# A nanobody against L-rhamnose mutarotase, side chain by side chain

Let us begin with the surface our nanobody covers. On the target, L-rhamnose mutarotase, helices and a long loop flank a patch of strand, mixing hydrophobic side chains with polar and charged ones. Every structure and binding effect here is predicted by computation, and none is measured.

The target sequence: MQRVAFQLCIKEGCEQAYDEAHRRVWPELISELRAAGVVEYSIFRRNQDLFLYMEVLSFDSFLQYLDESEVDRRWQQEMADLFVQVPSLRSGERFAMMNEVFHMSGQKTSTTDQERTNERMSSNGS

The starting nanobody: EVQLVESGGGLVQPGRSLTLSCAASGFTFDDYEIGWYRQAPGKQRELVAAINDGDTYYADSVKGRFTISRDNAKNSIYLQMNSLRPEDTALYYCAALLLRAPFLDYWGQGTQVTVSS

A model of the two together, with the target as the first chain:
């Protein structure tokens, strides 16, 4: 299980279009995301700034799964024109990955899992 | 519609050179970062080299040995691989990534490079 967070950025004036698209994410895409190993997925927006957080079995396997998903490709093609490159993206990065600096587990039966698995992957997207 | 086709892989001895080619069709390079990725058996796919408007990136493991270049007239990119090592053995993929929307990407089918004595 990996926790992954990264940034995206939308064009000024695209806020309502972005929010509206995500009120009714295609059920077929939801099924594809679950099949790709996504357990939890939240997108937070403040103005043009997006913060994406997911819990996924393996981020690399998730990306490889989506490479073969026609449903995801159609979704991404419809959404692509809303985006601009996030200002914090560095040379050689695919995703503007965020470091996890704190994690507290919810109400689980064991706290030891919390400390064992907290690792962040680089933005090397494959 | 969009296609990336790699070529130039093969079996070579350590210390030799290869040039990989990637021909693109169905888009132009304007918004995309184009790169070479590789995957060895049992390992994760890793970025080897990338190029966009005048900027290049190389993984530390290949710096000084590999050179990426682009020919806009032919809609192609190349990877010159010098001083090849057994560790460079992998399936090499060409990829085009739309950096503003990084889930929209295109991949070739890959070309095998095997470095063996």
């Amino acid at each position: 299980m990996q926790r992954v967070a990264f940034q995206l950025c939308i064009k000024e004036g695209c806020e309502q279009a972005y929010d509206e698209a995500h009120r009714r994410v295609w059920p077929e895409l939801i099924s594809e995301l679950r099949a790709a190993g996504v357990v939890e997925y939240s997108i937070f927006r403040r103005n043009q700034d997006l913060f994406l957080y997911m819990e996924v079995l393996s981020f690399d396997s998730f990306l490889q799964y989506l490479d073969e998903s026609e449903v995801d490709r159609r979704w991404q093609q419809e959404m692509a024109d809303l985006f601009v490159q996030v200002p914090s993206l560095r040379s050689g990065e695919r995703f503007a990955m965020m470091n996890e600096v704190f994690h507290m587990s919810g109400q689980k039966t064991s706290t030891t899992d919390q400390e064992r698995t907290n690792e962040r992957m680089s933005s090397n997207g494959s | 519609e969009v296609q990336l086709v790699e070529s130039g892989g093969g079996l070579v001895q350590p210390g030799r050179s290869l040039t990989l080619s990637c021909a693109a069709s169905g888009f132009t390079f304007d918004d995309y970062e184009i790169g070479w990725y590789r995957q060895a058996p049992g390992k994760q796919r890793e970025l080897v080299a990338a190029i966009n408007d005048g900027d290049t990136y190389y993984a530390d493991s290949v710096k000084g040995r590999f050179t990426i270049s682009r020919d806009n007239a032919k809609n192609s990119i190349y990877l010159q691989m010098n001083s090849l090592r057994p560790e460079d053995t992998a399936l090499y993929y060409c990829a085009a990534l739309l950096l503003r929307a990084p889930f929209l990407d295109y991949w070739g089918q890959g070309t095998q490079v095997t470095v063996s004595s």

Numbering runs sequentially along each chain, without an antibody scheme. The binder's CDR3 loop lies across the target's helices and reaches its strand residues Phe6 and Leu8, while CDR2 and the framework meet the target loop at Gly92. We compare each mutant with the template, the best design so far. Replacements are always in the binder, and the residues they touch belong to the target.

## 1. Aspartate 105 to glycine

In CDR3, Asp105 forms a salt bridge with target Arg94 and a backbone hydrogen bond to Arg73, and sits near Asp67. If the binder takes on glycine, its predicted engagement is greatly enhanced.

Only the backbone bond remains. Relieving repulsion from Asp67 probably outweighs losing the salt bridge. This mutant becomes the template.

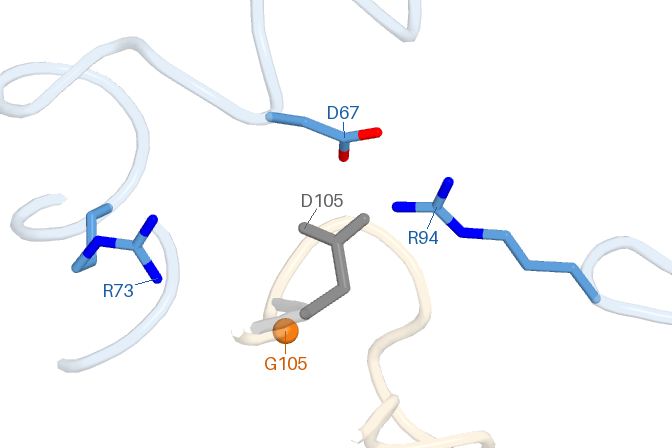
Aspartate 105 to glycine, with the old side chain gray, the new residue orange, and target Asp67, Arg73 and Arg94 blue. Dashes in these pictures mark polar contacts in a single prediction; the text follows the consensus of the predictions, so the two can differ.

## 2. Phenylalanine 103 to tyrosine, leucine 104 to tyrosine

Phe103 nestles among target Phe6, Phe62, Leu63, Leu66, Gln76 and Phe95, while Leu104 rests on Gln76 and Gln77. When you put both tyrosines into CDR3, predicted affinity falls sharply.

No reliable binding arrangement emerges. A buried hydroxyl or extra bulk could be responsible, but we cannot separate the replacements.

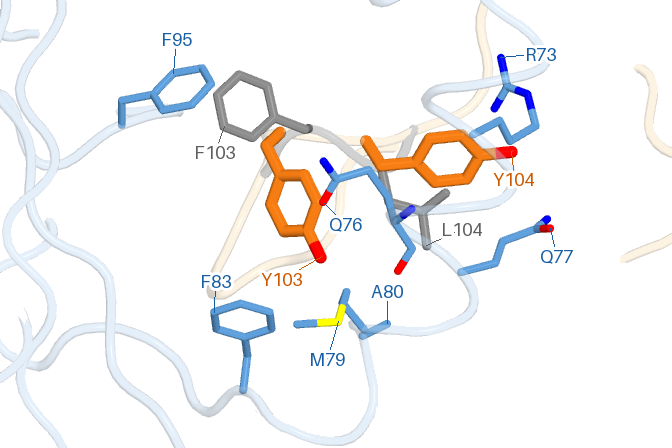
Tyrosines 103 and 104, laid onto the template's pose, near target Gln76, Gln77 and Phe95.

## 3. Leucine 97 to threonine, glycine 105 to arginine

In CDR3, Leu97 leans on target Arg94, and the Gly105 backbone bonds to Arg73. When this pair is introduced, modelled binding improves.

Thr97 only grazes Arg94, while Arg105 keeps the backbone bond and lies against Arg94 despite their like charges. Binder Glu33 and Asp55 gain hydrogen bonds to target Gly92 and Ser91 respectively, and binder Arg45 loses its salt bridge to Asp67. Better seating on the target loop may explain the gain. We carry both replacements forward.

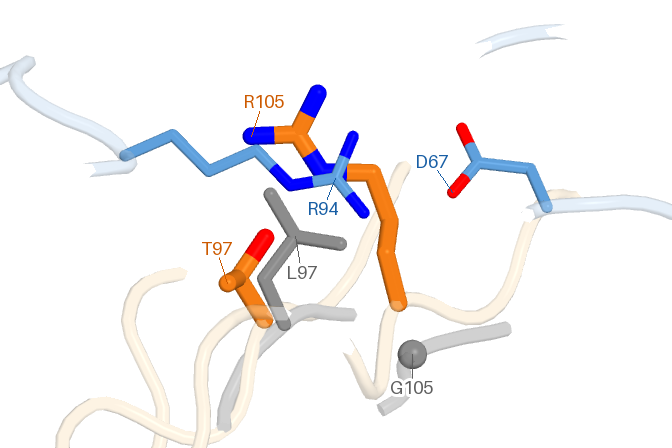
Leucine 97 to threonine and glycine 105 to arginine, with target Asp67 and Arg94.

## 4. Glutamate 33 to tryptophan, asparagine 52 to glutamine

Glu33 in CDR1 bonds to the backbone of target Gly92, and Asn52 in CDR2 brushes Ser91. The computed outcome is a destabilized complex.

Trp33 loses the bond, Gln52 finds no steady partner, and binder Leu47, Asp55 and Tyr57 lose packing against the same loop. A looser hold there is the likely cost.

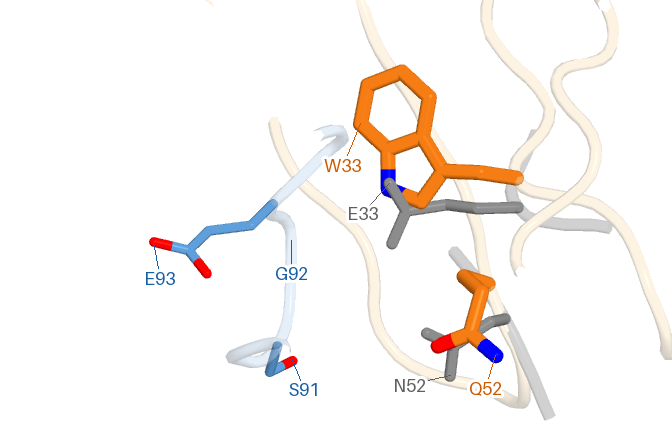
Glutamate 33 to tryptophan and asparagine 52 to glutamine, beside target Ser91, Gly92 and Glu93.

## 5. Leucine 99 to phenylalanine

Leu99 in CDR3 lies against target Gln85. What phenylalanine does to predicted binding is weaken it severely.

The ring still meets Gln85, and packing elsewhere is gained at target Arg94 and Phe83 but lost at Ser91. The bulkier ring may shift the binder, though the contacts do not explain so large a drop.

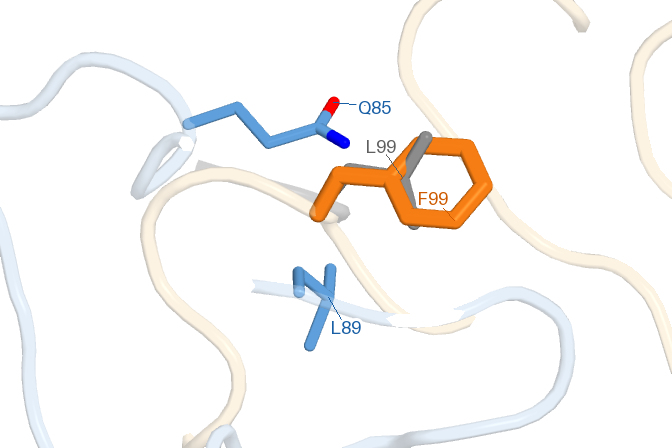
Leucine 99 to phenylalanine, near target Gln85 and Leu89.

## 6. Alanine 101 to asparagine

Ala101 in CDR3 touches Ala80 on a target helix. Carrying asparagine, the modelled complex appears more stable than the template.

Asn101 hydrogen-bonds to both the backbone and side chain of target Gln76 and rests against Phe83, although binder Phe103 loses touch with Leu63. The amide probably helps by making bonds that a methyl group cannot. This is our new template.

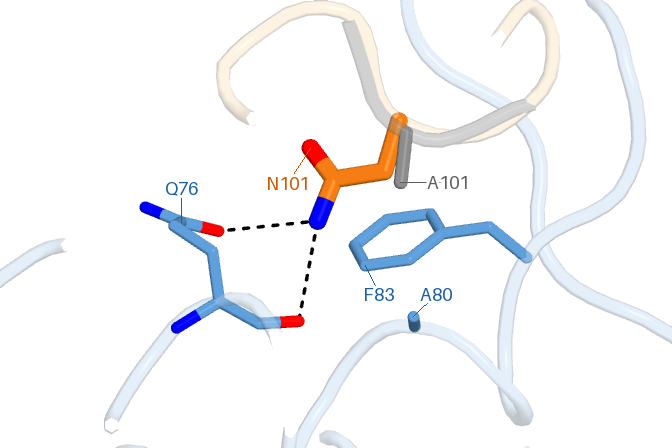
Alanine 101 to asparagine, among target Gln76, Ala80 and Phe83.

## 7. Tyrosine 57 to phenylalanine

Tyr57 in CDR2 covers target Ser91 and Gly92. If the binder takes on phenylalanine, its engagement is expected to be preserved.

The ring covers the same residues, suggesting that the hydroxyl adds little. The template keeps tyrosine.

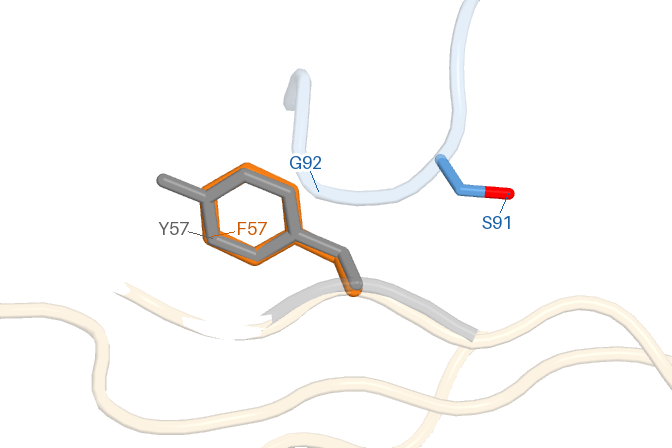
Tyrosine 57 to phenylalanine, beside target Ser91 and Gly92.

## 8. Phenylalanine 103 to alanine

Phe103 now contacts target Phe6, Phe62, Leu66, Gln76 and Phe95. When you put alanine here, predicted affinity falls.

Only the Gln76 contact survives. A methyl group presumably leaves this largely hydrophobic pocket underfilled.

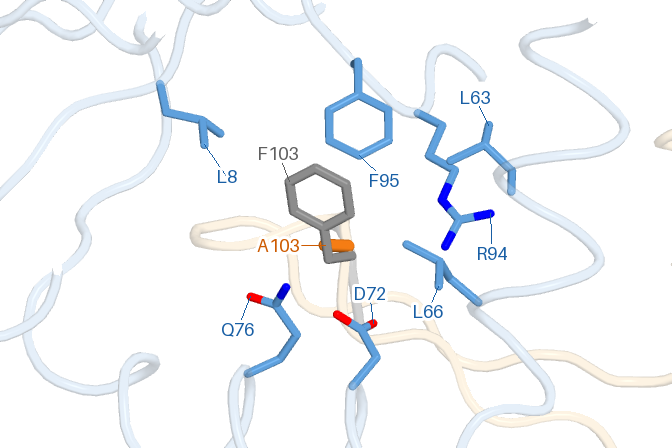
Phenylalanine 103 to alanine, with target Leu66, Gln76 and Phe95.

## 9. Phenylalanine 103 to histidine

We start again from Phe103 in that same pocket. When histidine is introduced, computed binding is essentially unchanged.

His103 touches target Gln76 and Phe95, and its backbone bonds to Arg94. A flat ring plus that bond may offset the lost hydrophobic contacts. Phenylalanine stays in the template.

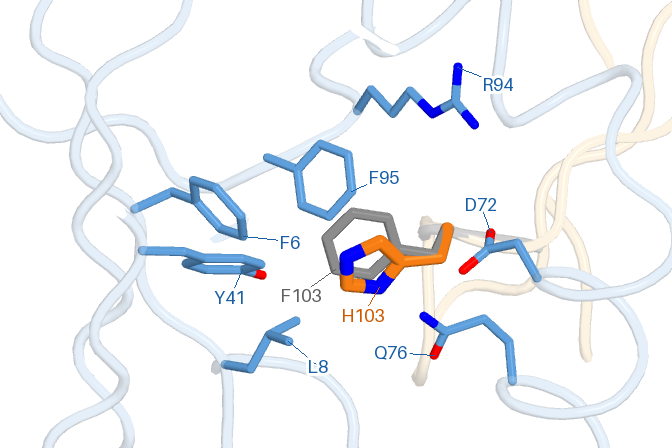
Phenylalanine 103 to histidine, with target Gln76, Arg94 and Phe95.

## 10. Arginine 100 to lysine

In CDR3, Arg100 bonds to the backbone of target Ala80, pairs with Asp81, and lies along Phe83 and Val84. With lysine, the predicted outcome is a complex of about the same stability.

Lys100 trades the Ala80 bond for packing and keeps the rest, so a long, positive side chain seems sufficient. We retain arginine.

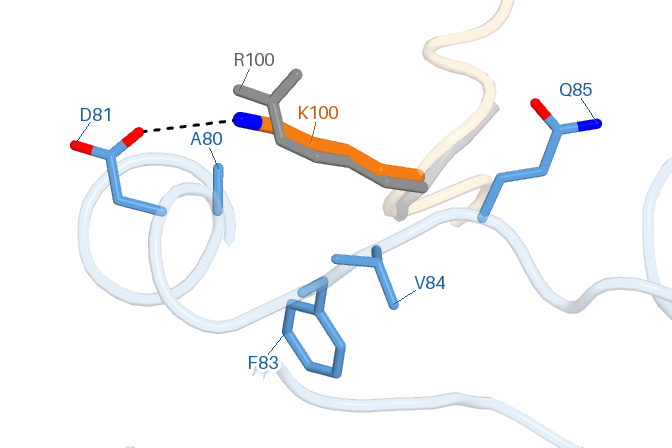
Arginine 100 to lysine, near target Ala80, Asp81, Phe83 and Val84.

## 11. Arginine 100 to tryptophan

Arg100, as we saw, combines packing with a salt bridge to target Asp81. What tryptophan does to modelled binding is weaken it.

Trp100 keeps the Ala80 bond and extends the packing to Gln85, but the salt bridge goes, as does binder Asp55's bond to Ser91. Given the lysine result, losing charge or flexibility plausibly contributes.

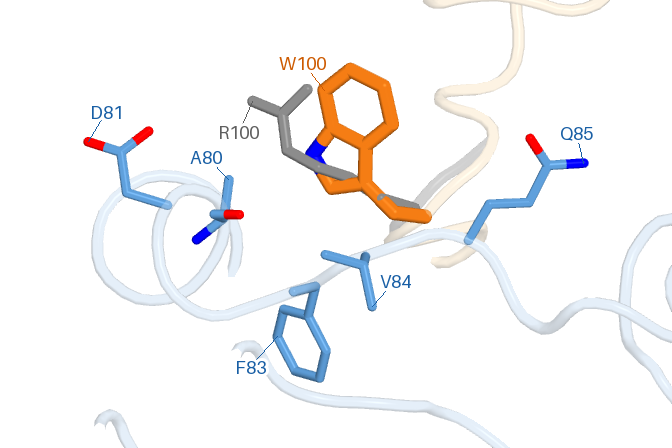
Arginine 100 to tryptophan, near target Asp81, Phe83, Val84 and Gln85.

## 12. Tyrosine 57 to glutamine, tyrosine 106 to glutamine

Tyr57 covers target Ser91 and Gly92, while Tyr106 in CDR3 leans on Arg73 and hydrogen-bonds to Gln77. Carrying both glutamines, the modelled complex appears far less stable than the template.

Gln57 scarcely reaches Gly92, and Gln106 holds no lasting contact. Flexible amides probably cannot substitute for broad rings, though each position's share is unknown.

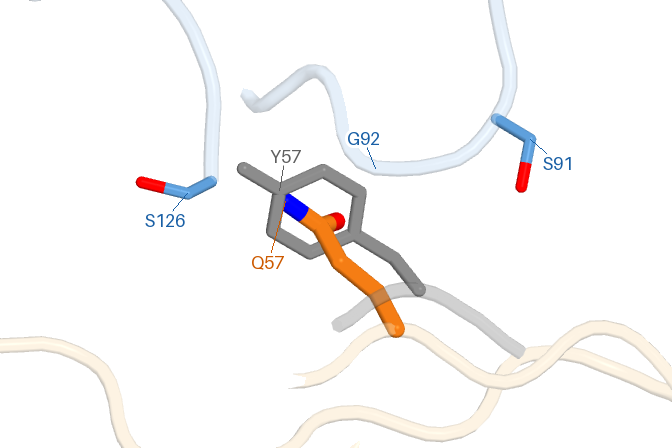
Tyrosine 57 to glutamine, beside target Ser91 and Gly92.

## 13. Arginine 105 to glutamate, tyrosine 106 to leucine

Arg105 rests on target Arg94, and Tyr106 engages Arg73 and Gln77. If the binder takes on this pair, its predicted engagement is badly impaired.

Glu105 forms a salt bridge with Arg94 but returns negative charge to the vicinity of Asp67, which loses its hydrogen bond with binder Trp107. Leu106 has no stable partner. Repulsion would fit what we saw with aspartate, but the missing tyrosine may matter too.

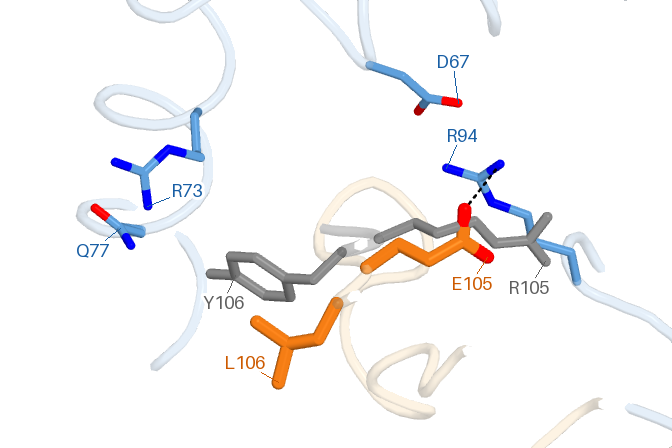
Arginine 105 to glutamate and tyrosine 106 to leucine, with target Asp67, Arg73, Gln77 and Arg94.

## 14. Leucine 99 to tyrosine, proline 102 to valine

Leu99 touches target Gln85. Pro102, also in CDR3, fits against Leu8, Arg94 and Phe95, with its backbone bonded to Arg94. When you put in both replacements, computed affinity falls steeply.

Tyr99 still touches Gln85, while Val102 loses Leu8. A ring at 99 was already costly alone, so we cannot assign the loss to valine.

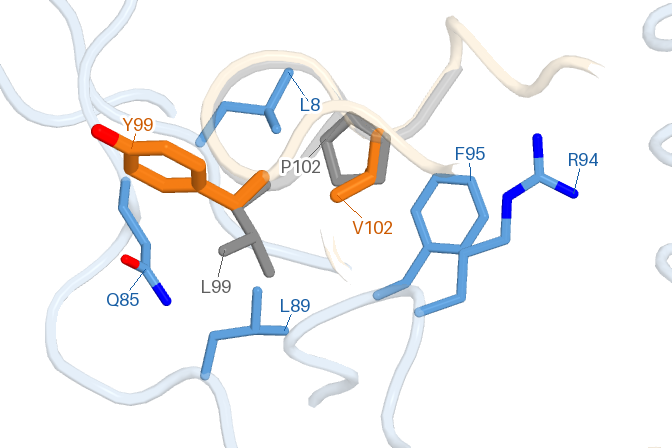
Leucine 99 to tyrosine and proline 102 to valine, with target Leu8, Gln85, Arg94 and Phe95.

## 15. Threonine 56 to asparagine, leucine 104 to threonine

Thr56 in CDR2 skims target Ser91, and Leu104 lies across Arg73, Gln76 and Gln77. When these replacements are introduced, predicted binding is left much the same.

Asn56 makes no consistent contact, and Thr104 only brushes the helix. Contacts elsewhere come and go: binder Phe103 regains Leu63, for example, while Arg100 loses its salt bridge. Neither that bridge nor the leucine seems indispensable. The template stands.

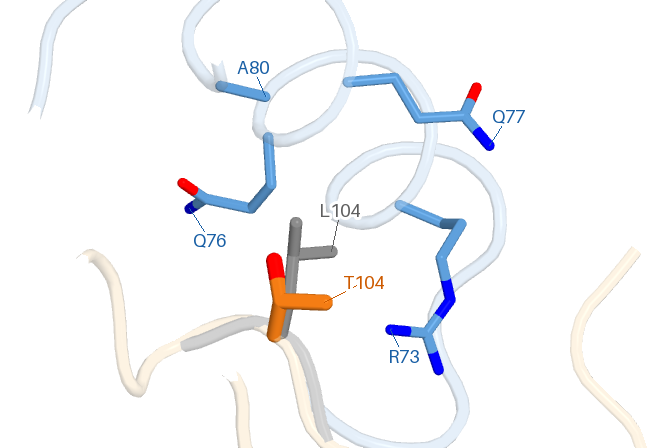
Leucine 104 to threonine, near target Arg73, Gln76 and Gln77.

## 16. Aspartate 55 to isoleucine, threonine 56 to histidine

In CDR2, Asp55 hydrogen-bonds to target Ser91, which Thr56 just reaches. The predicted outcome of this pair is a less stable complex.

Ile55 only grazes Ser91, and His56 settles on nothing. Isoleucine's side chain cannot accept a hydrogen bond, a plausible cause, though histidine may contribute.

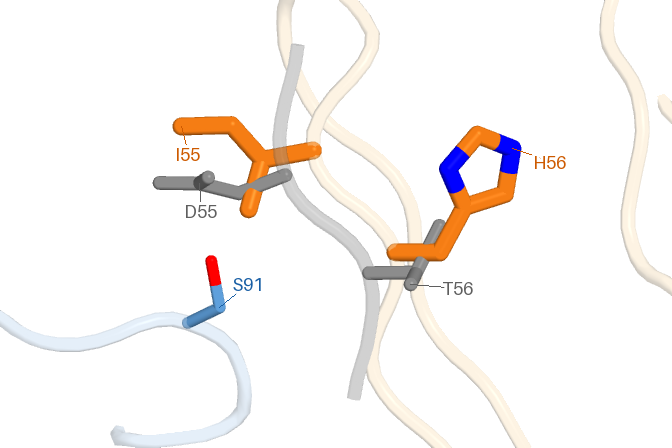
Aspartate 55 to isoleucine and threonine 56 to histidine, beside target Ser91.

## 17. Proline 102 to isoleucine

Pro102 sits against target Leu8, Arg94 and Phe95. What isoleucine does to predicted binding is weaken it greatly.

Ile102 keeps all of proline's contacts, and only binder Asp55's bond to Ser91 is lost, so contacts explain little. Proline's ring may hold CDR3 in a shape that suits the target.

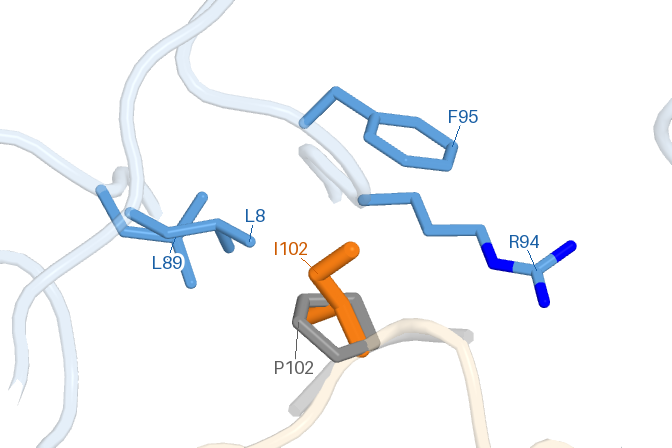
Proline 102 to isoleucine, among target Leu8, Leu89, Arg94 and Phe95.

## 18. Leucine 104 to tryptophan

Leu104 spans target Arg73, Gln76 and Gln77. Carrying tryptophan, the computed complex appears less stable than the template.

Trp104 touches the same residues, but binder Asp55 and Tyr57 let go of Ser91, and Arg100 loses its bond to Ala80. Since threonine was tolerated, excess bulk may be nudging the binder out of place.

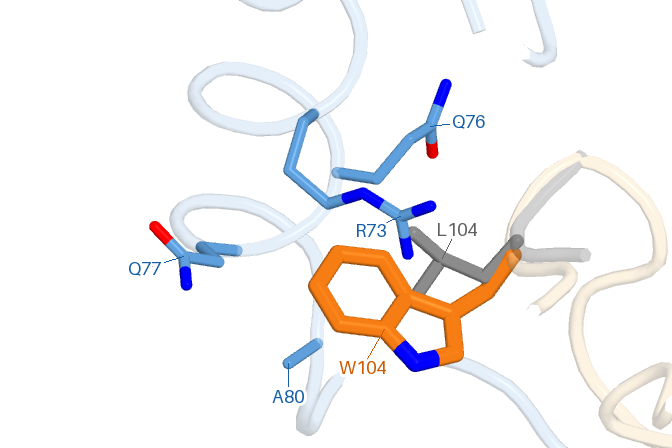
Leucine 104 to tryptophan, near target Arg73, Gln76, Gln77 and Ala80.

## What this target wants

The best design is mutant 6, predicted to bind far better than the start. Its net replacements are leucine 97 to threonine, alanine 101 to asparagine and aspartate 105 to arginine.

Its sequence: EVQLVESGGGLVQPGRSLTLSCAASGFTFDDYEIGWYRQAPGKQRELVAAINDGDTYYADSVKGRFTISRDNAKNSIYLQMNSLRPEDTALYYCAATLLRNPFLRYWGQGTQVTVSS

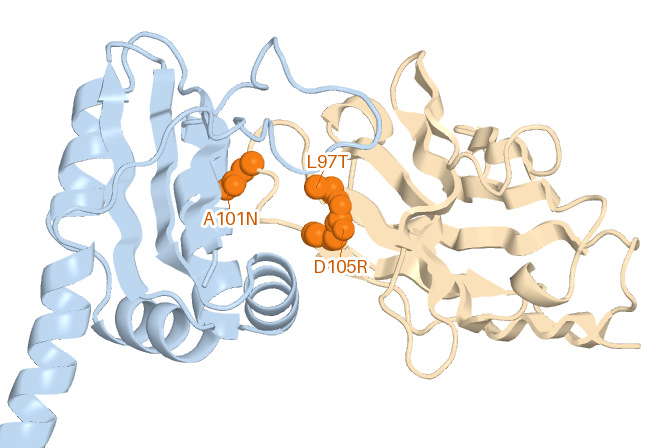
The whole final complex, with the target pale blue, the binder pale orange, and side chains that differ from the start as orange spheres.

CDR3 carries most of the interface. At its center, the predictions favor proline at 102, a ring such as phenylalanine or histidine at 103, and asparagine at 101 to bond with target Gln76. Around these, they favor leucine at 99, a long, positive side chain at 100, a modestly sized one at 104, and a nonacidic residue at 105, best of all arginine paired with threonine at 97.

At the edges, where the evidence comes mostly from paired replacements, the predictions favor hydrogen-bonding side chains at 33 and 55 and an aromatic ring at 57 to hold the target's Ser91 and Gly92, with tyrosine at 106 against its helix.

They advise against negative charge near target Asp67, aromatic bulk at binder positions 99, 100 and 104, shrinking 103 to alanine, and giving up the proline, even when its replacement touches all the same residues.